# Nanobody substitutions against CutA

The target is the divalent-cation tolerance protein CutA from Campylobacterales.

Target sequence: MNYCIIQTTYDKKKIASKVATMLLAKKLAACIQLNKIKSFYTYENKLHKDSEYILSIKTKKSKYDEIQSFIKATHPYNLPEIICIDITNASEEYLQWIEENVE

Starting nanobody, numbered sequentially along the chain: DVQLVESGGGLVQAGGSLGLSCAASGTIFGRDTVGWYRQAPGKQREMVATSIGALITDYADSAKGRFTISRDNAKNTVYLQMNSLKPEDTAVYYCNYKKSVLPSVSTDYWGQGTQVTVSS

The predicted pose of the binder on its target:
């Protein structure tokens, strides 16, 4: 399908909220959900446990490159999570709504 | 080695303006977070303004509308323009450069500070 969820994480809610608002204002996404999460990862053989805020960005796959560039330009980390998850099936009405709200 | 050198501090009367600058050597700011913090005697160091990835700025409530952070990556320099200064803005102002790879994998670099004194 031509639709996806793009995910990225931020360490501060205020910054995540600003990025979400900016993406919506640019019509790069139809809906963005923000959740508090715990992130567990190993870096240089050391376990890290962080509190973060994840954005789940509902949009068209054609917008991935532009969204990735915007996220990098607003991101405090040099290795930010930026992934695209395909929407393999969804209600026709919801997909139409995404199409109409992403330019 | 990373070094940050602040300049532009001094004595100014209430209502006046000052421009601070911070030049970095031994690194390139790039998209990294840079900012200004201040510490008045007997108080904790507090954020004044930050620039994140060149597109996001964040200000303390006390600075909003009066102070402006900007950066010139070609000169590897960050600025703080301070207008409508008040006696309560009196503090040592510190430049901060935060090089972050991941949320808890980061290094903070600090300048030596520059004194700003606002007289009534």
């Amino acid at each position: 399908m031509n639709y996806c969820i793009i995910q990225t994480t931020y360490d501060k809610k205020k910054i995540a909220s600003k990025v979400a608002t900016m993406l919506l204002a640019k019509k790069l996404a139809a809906c963005i959900q923000l959740n508090k999460i715990k992130s567990f990862y190993t870096y240089e053989n050391k376990l890290h446990k962080d509190s973060e805020y994840i954005l789940s960005i509902k949009t068209k796959k054609s917008k991935y490159d532009e969204i990735q560039s915007f996220i990098k330009a607003t991101h405090p980390y040099n290795l930010p999570e930026i992934i695209c998850i395909d929407i393999t099936n969804a209600s026709e009405e919801y997909l139409q709504w995404i199409e109409e709200n992403v330019e | 080695d990373v070094q940050l050198v602040e300049s532009g501090g001094g004595l100014v009367q209430a209502g006046g303006s000052l421009g601070l600058s911070c030049a970095a050597s031994g690194t390139i700011f790039g998209r990294d977070t840079v900012g200004w913090y201040r510490q008045a005697p007997g108080k904790q160091r507090e954020m004044v303004a930050t620039s994140i990835g060149a597109l996001i700025t964040d200000y303390a409530d006390s600075a909003k509308g009066r102070f402006t952070i900007s950066r010139d990556n070609a000169k590897n320099t960050v600025y703080l323009q301070m207008n409508s200064l008040k006696p309560e803005d009196t503090a040592v102002y510190y430049c901060n450069y935060k090089k972050s790879v991941l949320p808890s994998v980061s290094t903070d670099y600090w300048g030596q500070g520059t004194q700003v004194t606002v007289s009534s």

All structures and binding outcomes here come from computational prediction, and none has been measured in an experiment.

## p.Ala54Ile

Ala54, in the binder's CDR2 loop, only grazes the target's Ala73. Replacing it with isoleucine is predicted to improve binding, and the variant becomes the parent sequence.

Ile54 forms a backbone-to-backbone hydrogen bond with Ala73, while the binder's Arg31 gains packing against the target's Lys72. Since the new bond uses no side-chain atoms, isoleucine may help by settling the loop against the target's helix.

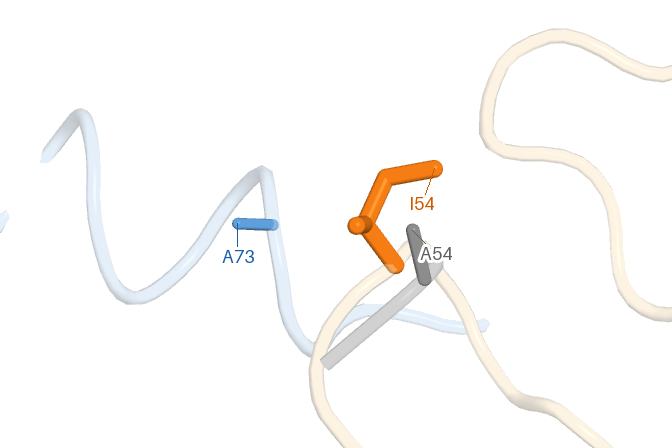
The p.Ala54Ile substitution beside target Ala73, with the old side chain in gray, the new one in orange and the target in blue. In every panel, a dashed line is a polar contact in that particular model; only those that persist from model to model count as bonds in the text.

## p.Arg31Glu

In CDR1, Arg31 packs against the target's Lys72 and hydrogen-bonds to its backbone. Glutamate here is computed to be unfavorable.

Glu31 merely brushes target Lys72, Ala73 and His75, and the binder's Ser100 loses a backbone hydrogen bond to target Asn78. Arginine can donate hydrogen bonds to exposed backbone carbonyls, whereas glutamate is shorter and only accepts them, which probably explains the loss.

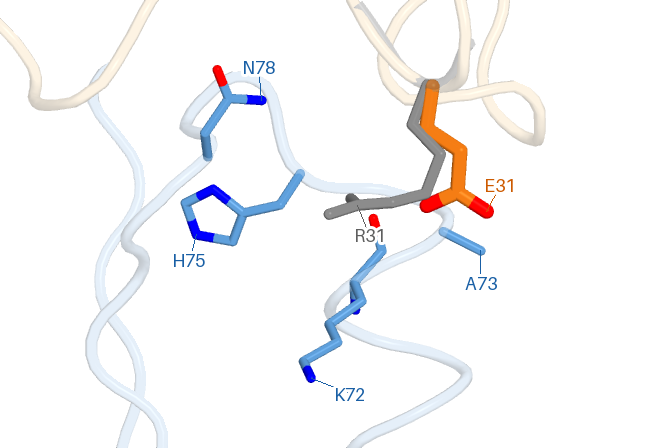
The p.Arg31Glu substitution with target Lys72, Ala73, His75 and Asn78.

## p.Ile56Phe + p.Asp58Tyr

Both positions lie in CDR2. Ile56 rests on the target's Ile15, Lys18, Met22 and Thr74, while Asp58 contacts Lys14 and Ile15 and forms salt bridges with Lys14 and Lys18. Together, the substitutions are predicted to impair binding severely.

The variant has no reliable docked structure from which to read contacts. Two aromatic rings may crowd the helical surface, and tyrosine lacks the charge that paired with the lysines, but the two effects cannot be separated.

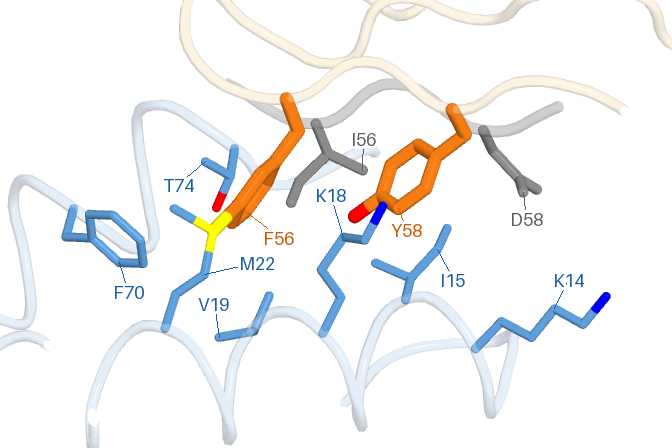
The p.Ile56Phe + p.Asp58Tyr pair with target residues including Lys14, Ile15, Lys18 and Met22.

## p.Gly30Ser + p.Val101Ile

Gly30 in CDR1 makes no consistent contact with the target. Val101 in CDR3 packs against target Tyr43 and shares a backbone hydrogen bond with Leu79. This pair is computed to be strongly unfavorable.

Ser30 also stays off the target, and Ile101 keeps valine's contacts, so the direct interactions do not explain the result. Elsewhere, the binder's Arg31 trades target Lys72 for Asn78, and its Asp32 loses a hydrogen bond to Asn78. Removing a flexible glycine might reshape CDR1, though either substitution could be responsible.

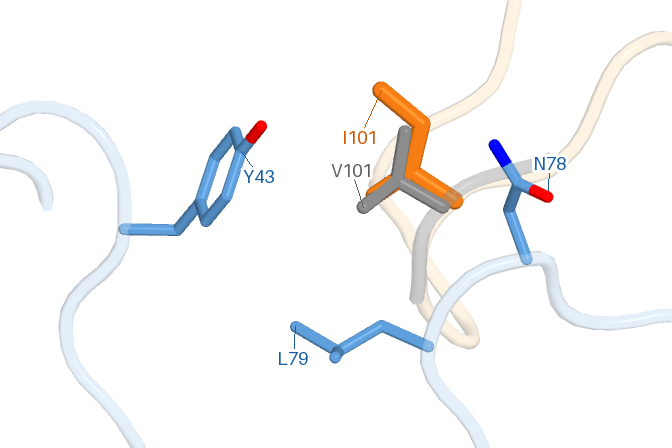
The p.Val101Ile substitution with target Tyr43, Asn78 and Leu79.

## p.Ile52Phe

Ile52 of CDR2 sits against the target's Ile15 and Pro76. A phenylalanine in its place is predicted to impair binding.

The ring keeps Ile15 but exchanges Pro76 for Lys12. Although some packing appears elsewhere, the hydrogen bonds from binder Ile54 to target Ala73 and from binder Asp32 to target Asn78 disappear. The larger side chain seems to nudge the nanobody into a less suitable position.

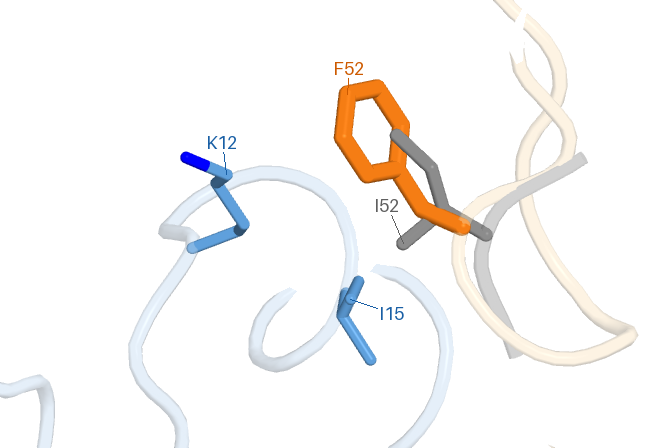
The p.Ile52Phe substitution with target Lys12 and Ile15, the old binder overlaid on the new pose.

## p.Pro103Ile

CDR3's Pro103 nestles among the target's Tyr41, Asp50, Glu52 and Tyr77. Changing it to isoleucine is computed to be highly unfavorable.

Ile103 touches only Tyr41 and Leu79, and the binder's Asp32 and Ile54 lose their hydrogen bonds to the target. Proline's compact ring restricts the backbone, so it probably both fits this hollow and holds the loop in shape.

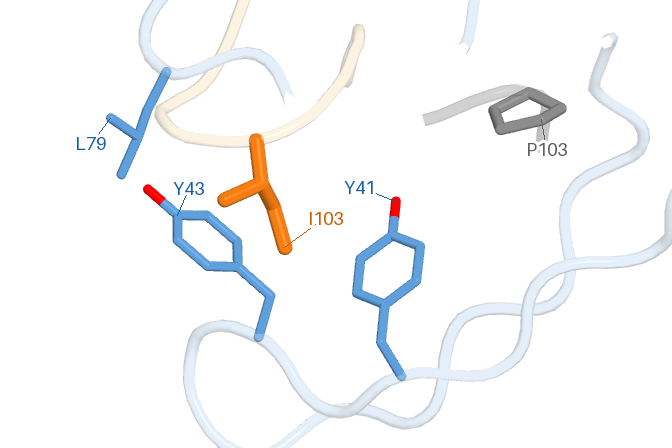
The p.Pro103Ile substitution with target Tyr41, Tyr43 and Leu79, the old binder overlaid on the new pose.

## p.Val101Leu

Val101 contacts the target's Tyr43 and hydrogen-bonds, backbone to backbone, with Leu79. With leucine here, binding is predicted to improve, and the substitution joins p.Ala54Ile in the parent sequence.

Leu101 preserves both interactions and adds packing against Leu79. Leucine branches one carbon farther from the backbone than valine or isoleucine, which may let it reach a hydrophobic neighbor that neither of them packs against.

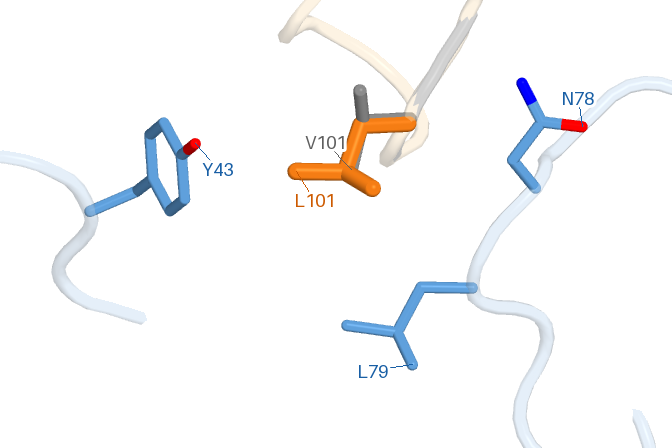
The p.Val101Leu substitution with target Tyr43, Asn78 and Leu79.

## p.Ser104Phe

Ser104 in CDR3 hydrogen-bonds to the target's Tyr41, His48 and Asp50, and its backbone makes further bonds to Tyr41 and Asp50. Phenylalanine is predicted to impair binding drastically.

No dependable pose emerges for the variant. The likely cause is that a bulky, nonpolar ring replaces a small hydroxyl in a close network of polar partners.

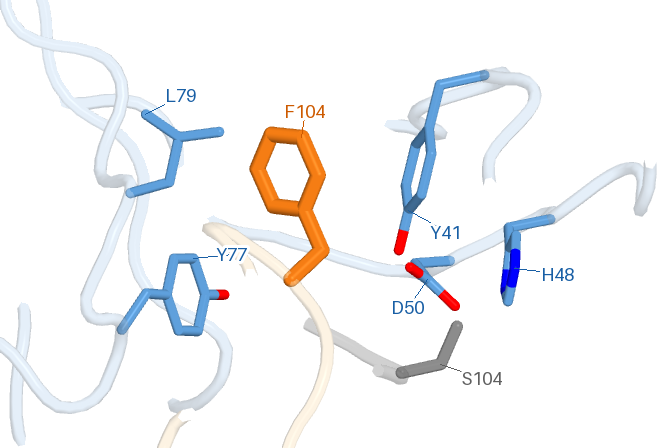
The p.Ser104Phe substitution with target residues including Tyr41, His48 and Asp50, the variant overlaid on the earlier design's pose.

## p.Asp32Thr

Asp32 in CDR1 has one link to the target, a hydrogen bond with Asn78. Swapping it for threonine is computed to be unfavorable.

Thr32 makes no lasting contact, and the neighboring Arg31 loses hydrogen bonds to the backbone of target His75 and Tyr77. Aspartate may therefore help position the arginine as well as reaching Asn78 itself.

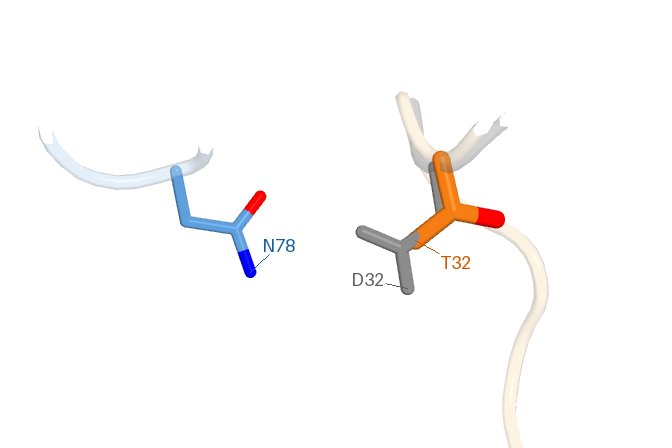
The p.Asp32Thr substitution beside target Asn78.

## p.Asp32Val

The same aspartate, hydrogen-bonded to target Asn78, now becomes valine. This change is predicted to impair binding.

Val32 does not engage the target. The binder's Arg31 and Leu101 pick up contacts with Asn78, but its Leu55 loses a backbone hydrogen bond to target Ala73. Threonine and valine share a branched shape and lack a carboxylate, so in this parent sequence a hydroxyl alone appears insufficient to replace aspartate.

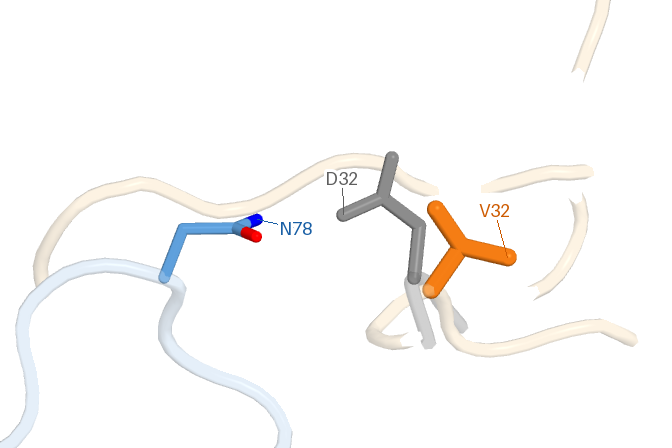
The p.Asp32Val substitution beside target Asn78.

## p.Leu55Asp

Leu55 of CDR2 packs against the target's Phe70, Ala73 and Thr74 and shares a backbone hydrogen bond with Ala73. Aspartate at this position is computed to be very unfavorable.

Asp55 makes only glancing contact with target Met22 and Thr74, and the salt bridge between binder Asp58 and target Lys18 is lost. This largely nonpolar patch probably offers a carboxylate nothing to make up for shedding its water.

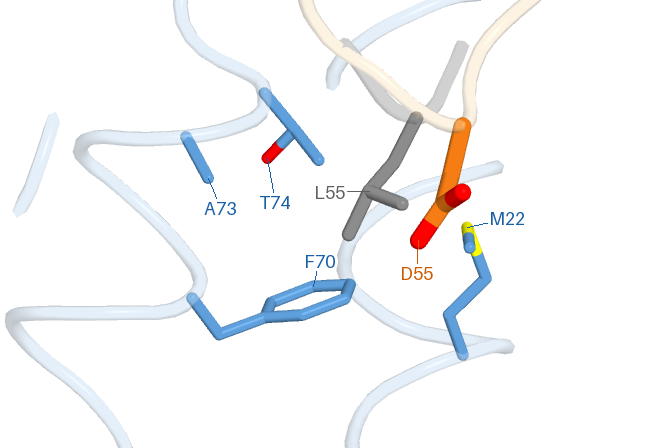
The p.Leu55Asp substitution with target Met22, Phe70, Ala73 and Thr74.

## p.Ile56Val + p.Ser100Gln

Ile56 lies against the target's Ile15, Lys18, Met22 and Thr74, while Ser100 in CDR3 uses its backbone to hydrogen-bond with Asn78. The pair is predicted to improve binding substantially, and both substitutions enter the parent sequence.

Val56 packs against target Lys14, Ile15 and Lys18. Gln100 keeps a backbone bond with Asn78, adds a hydrogen bond to Asp11 and leans on Tyr77. The binder's Arg31 now packs along target Ala73, Thr74 and His75 instead of Lys72, while its Asp32 lets go of Asn78 and its Ile52 leaves Pro76.

Glutamine's longer reach and valine's smaller size could each contribute, but neither is tested alone against this parent sequence.

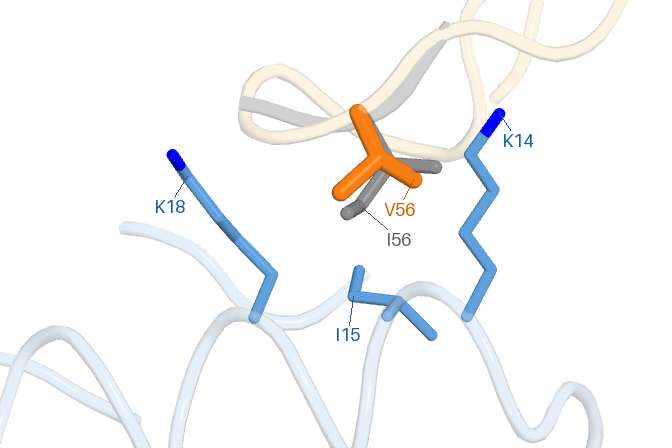
The p.Ile56Val substitution with target Lys14, Ile15 and Lys18, the old binder overlaid on the new pose.

## p.Val56Gly

Val56 contacts the target's Ile15 and the flanking Lys14 and Lys18. Cutting it back to glycine is computed to be strongly unfavorable.

Gly56 has no persistent contact, and the binder's Ile52 and Leu55 shift away from target Lys12 and Met22, respectively. The position appears to need some nonpolar bulk, and glycine may also loosen CDR2.

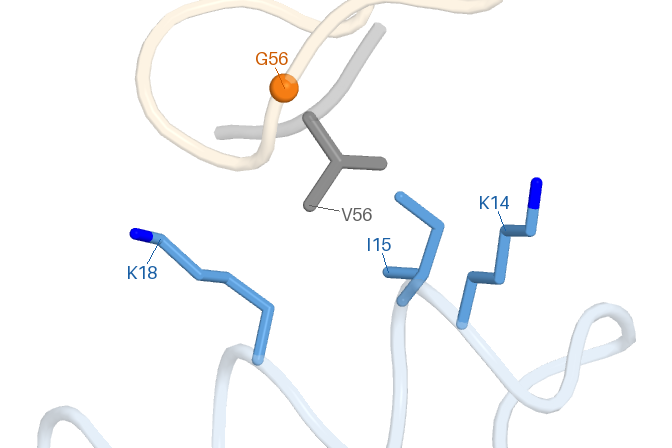
The p.Val56Gly substitution with target Lys14, Ile15 and Lys18.

## p.Thr57Ser

Thr57 of CDR2 hydrogen-bonds through its backbone to the target's Lys14. Serine is predicted to leave binding essentially unchanged, and the parent sequence keeps threonine.

Ser57 makes the same bond. Because the interaction belongs to the main chain, threonine's extra methyl group seems to matter little.

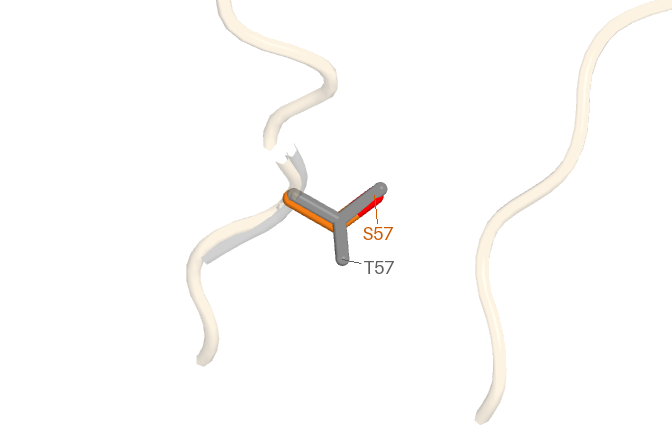
The p.Thr57Ser substitution, with no target residue near enough to be drawn.

## p.Ser104His

Ser104 sits within hydrogen bonds to the target's Tyr41, His48 and Asp50. Introducing histidine is computed to be unfavorable.

His104 retains the backbone bond to Tyr41 and packs against Asp50, but the rest of the network is gone. Histidine is less damaging than phenylalanine was in an earlier parent sequence, yet both results suggest that a ring is too large to take over serine's role.

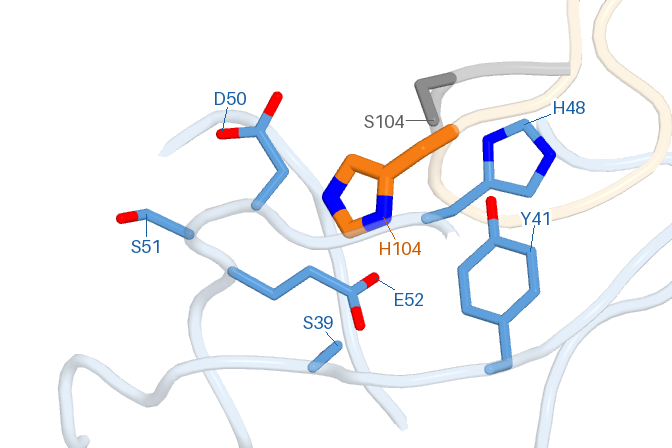
The p.Ser104His substitution with target residues including Tyr41, His48 and Asp50.

## p.Arg31Tyr + p.Pro103Leu

Arg31 hydrogen-bonds to the backbone of target Lys72, His75 and Tyr77 and packs along Ala73, Thr74 and His75. Pro103 fits among target Tyr41, Asp50, Glu52 and Tyr77. Binding is predicted to be greatly impaired when both are replaced.

Tyr31 touches Lys72 and Ala73 without arginine's hydrogen bonds. Leu103 contacts Asp11, Asp50 and Tyr77 but loses Tyr41 and Glu52, and the CDR2 contacts rearrange. Both positions have suffered from single substitutions, so either or both could account for the drop.

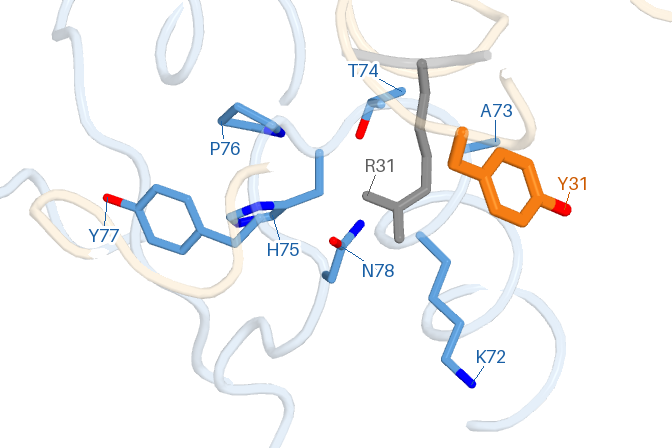
The p.Arg31Tyr substitution with the target stretch from Lys72 to Asn78.

## p.Arg31Ile + p.Leu102Gly

Arg31 grips the target backbone at Lys72, His75 and Tyr77, and Leu102 in CDR3 packs against target Tyr41, Tyr43 and Leu79. This combination is computed to be highly unfavorable.

Ile31 only skims the target from Lys72 to Pro76, and Gly102 scarcely reaches Tyr41 and Tyr77. The binder's Leu101 and Ser104 also lose backbone hydrogen bonds to target Leu79 and Tyr41, respectively. Removing a polar anchor and a hydrophobic one together plausibly explains the result, though their shares are unknown.

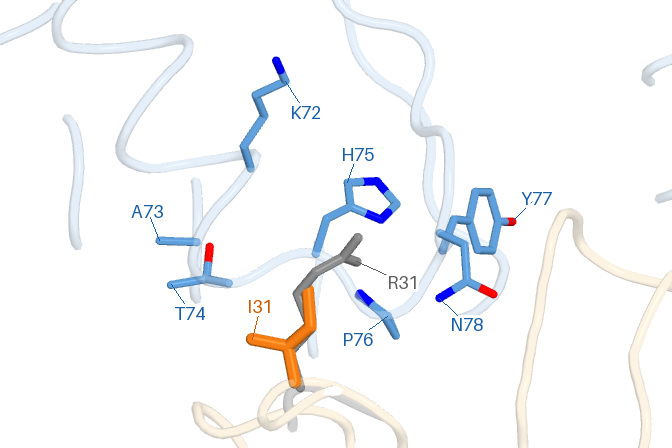
The p.Arg31Ile substitution with the target stretch from Lys72 to Asn78.

## The resulting design

The best design carries p.Ala54Ile + p.Ile56Val + p.Ser100Gln + p.Val101Leu. It is predicted to bind much better than the starting nanobody, and its interface is modelled with confidence.

Final sequence: DVQLVESGGGLVQAGGSLGLSCAASGTIFGRDTVGWYRQAPGKQREMVATSIGILVTDYADSAKGRFTISRDNAKNTVYLQMNSLKPEDTAVYYCNYKKQLLPSVSTDYWGQGTQVTVSS

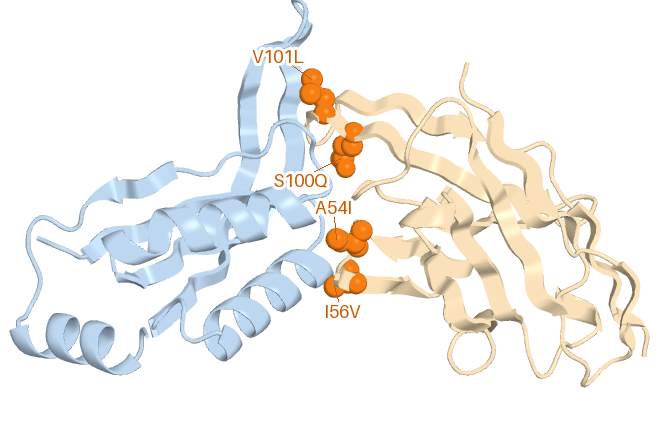
The whole final complex, with the target in pale blue, the binder in pale orange and the side chains that differ from the start as orange spheres.

## What CutA wants from a binder

In CDR3, the predictions favor leucines at 101 and 102 against the target's Tyr41, Tyr43 and Leu79 patch, with Val105 beside target Tyr43 and His48. They favor the compact Pro103 and a small serine at 104, which hydrogen-bonds with target Tyr41, His48 and Asp50. Gln100 reaches target Asp11 and Tyr77, although its predicted benefit is seen only together with Val56.

In CDR2, the preference is for aliphatic side chains at 52, 54, 55 and 56, covering the helical surface around target Ile15, Met22 and Thr74. Asp58 supplies a salt bridge to target Lys14, and position 57 accepts threonine or serine.

In CDR1, the predictions favor Arg31 as a hydrogen-bond donor to the target backbone. Asp32 is preferred over threonine and valine, even though its bond to target Asn78 is absent from the final model.

The changes to avoid, by these predictions, are rings at binder positions 52 and 104, an acidic residue at 31 or 55, glycine at 56, and a branched aliphatic side chain in place of Pro103.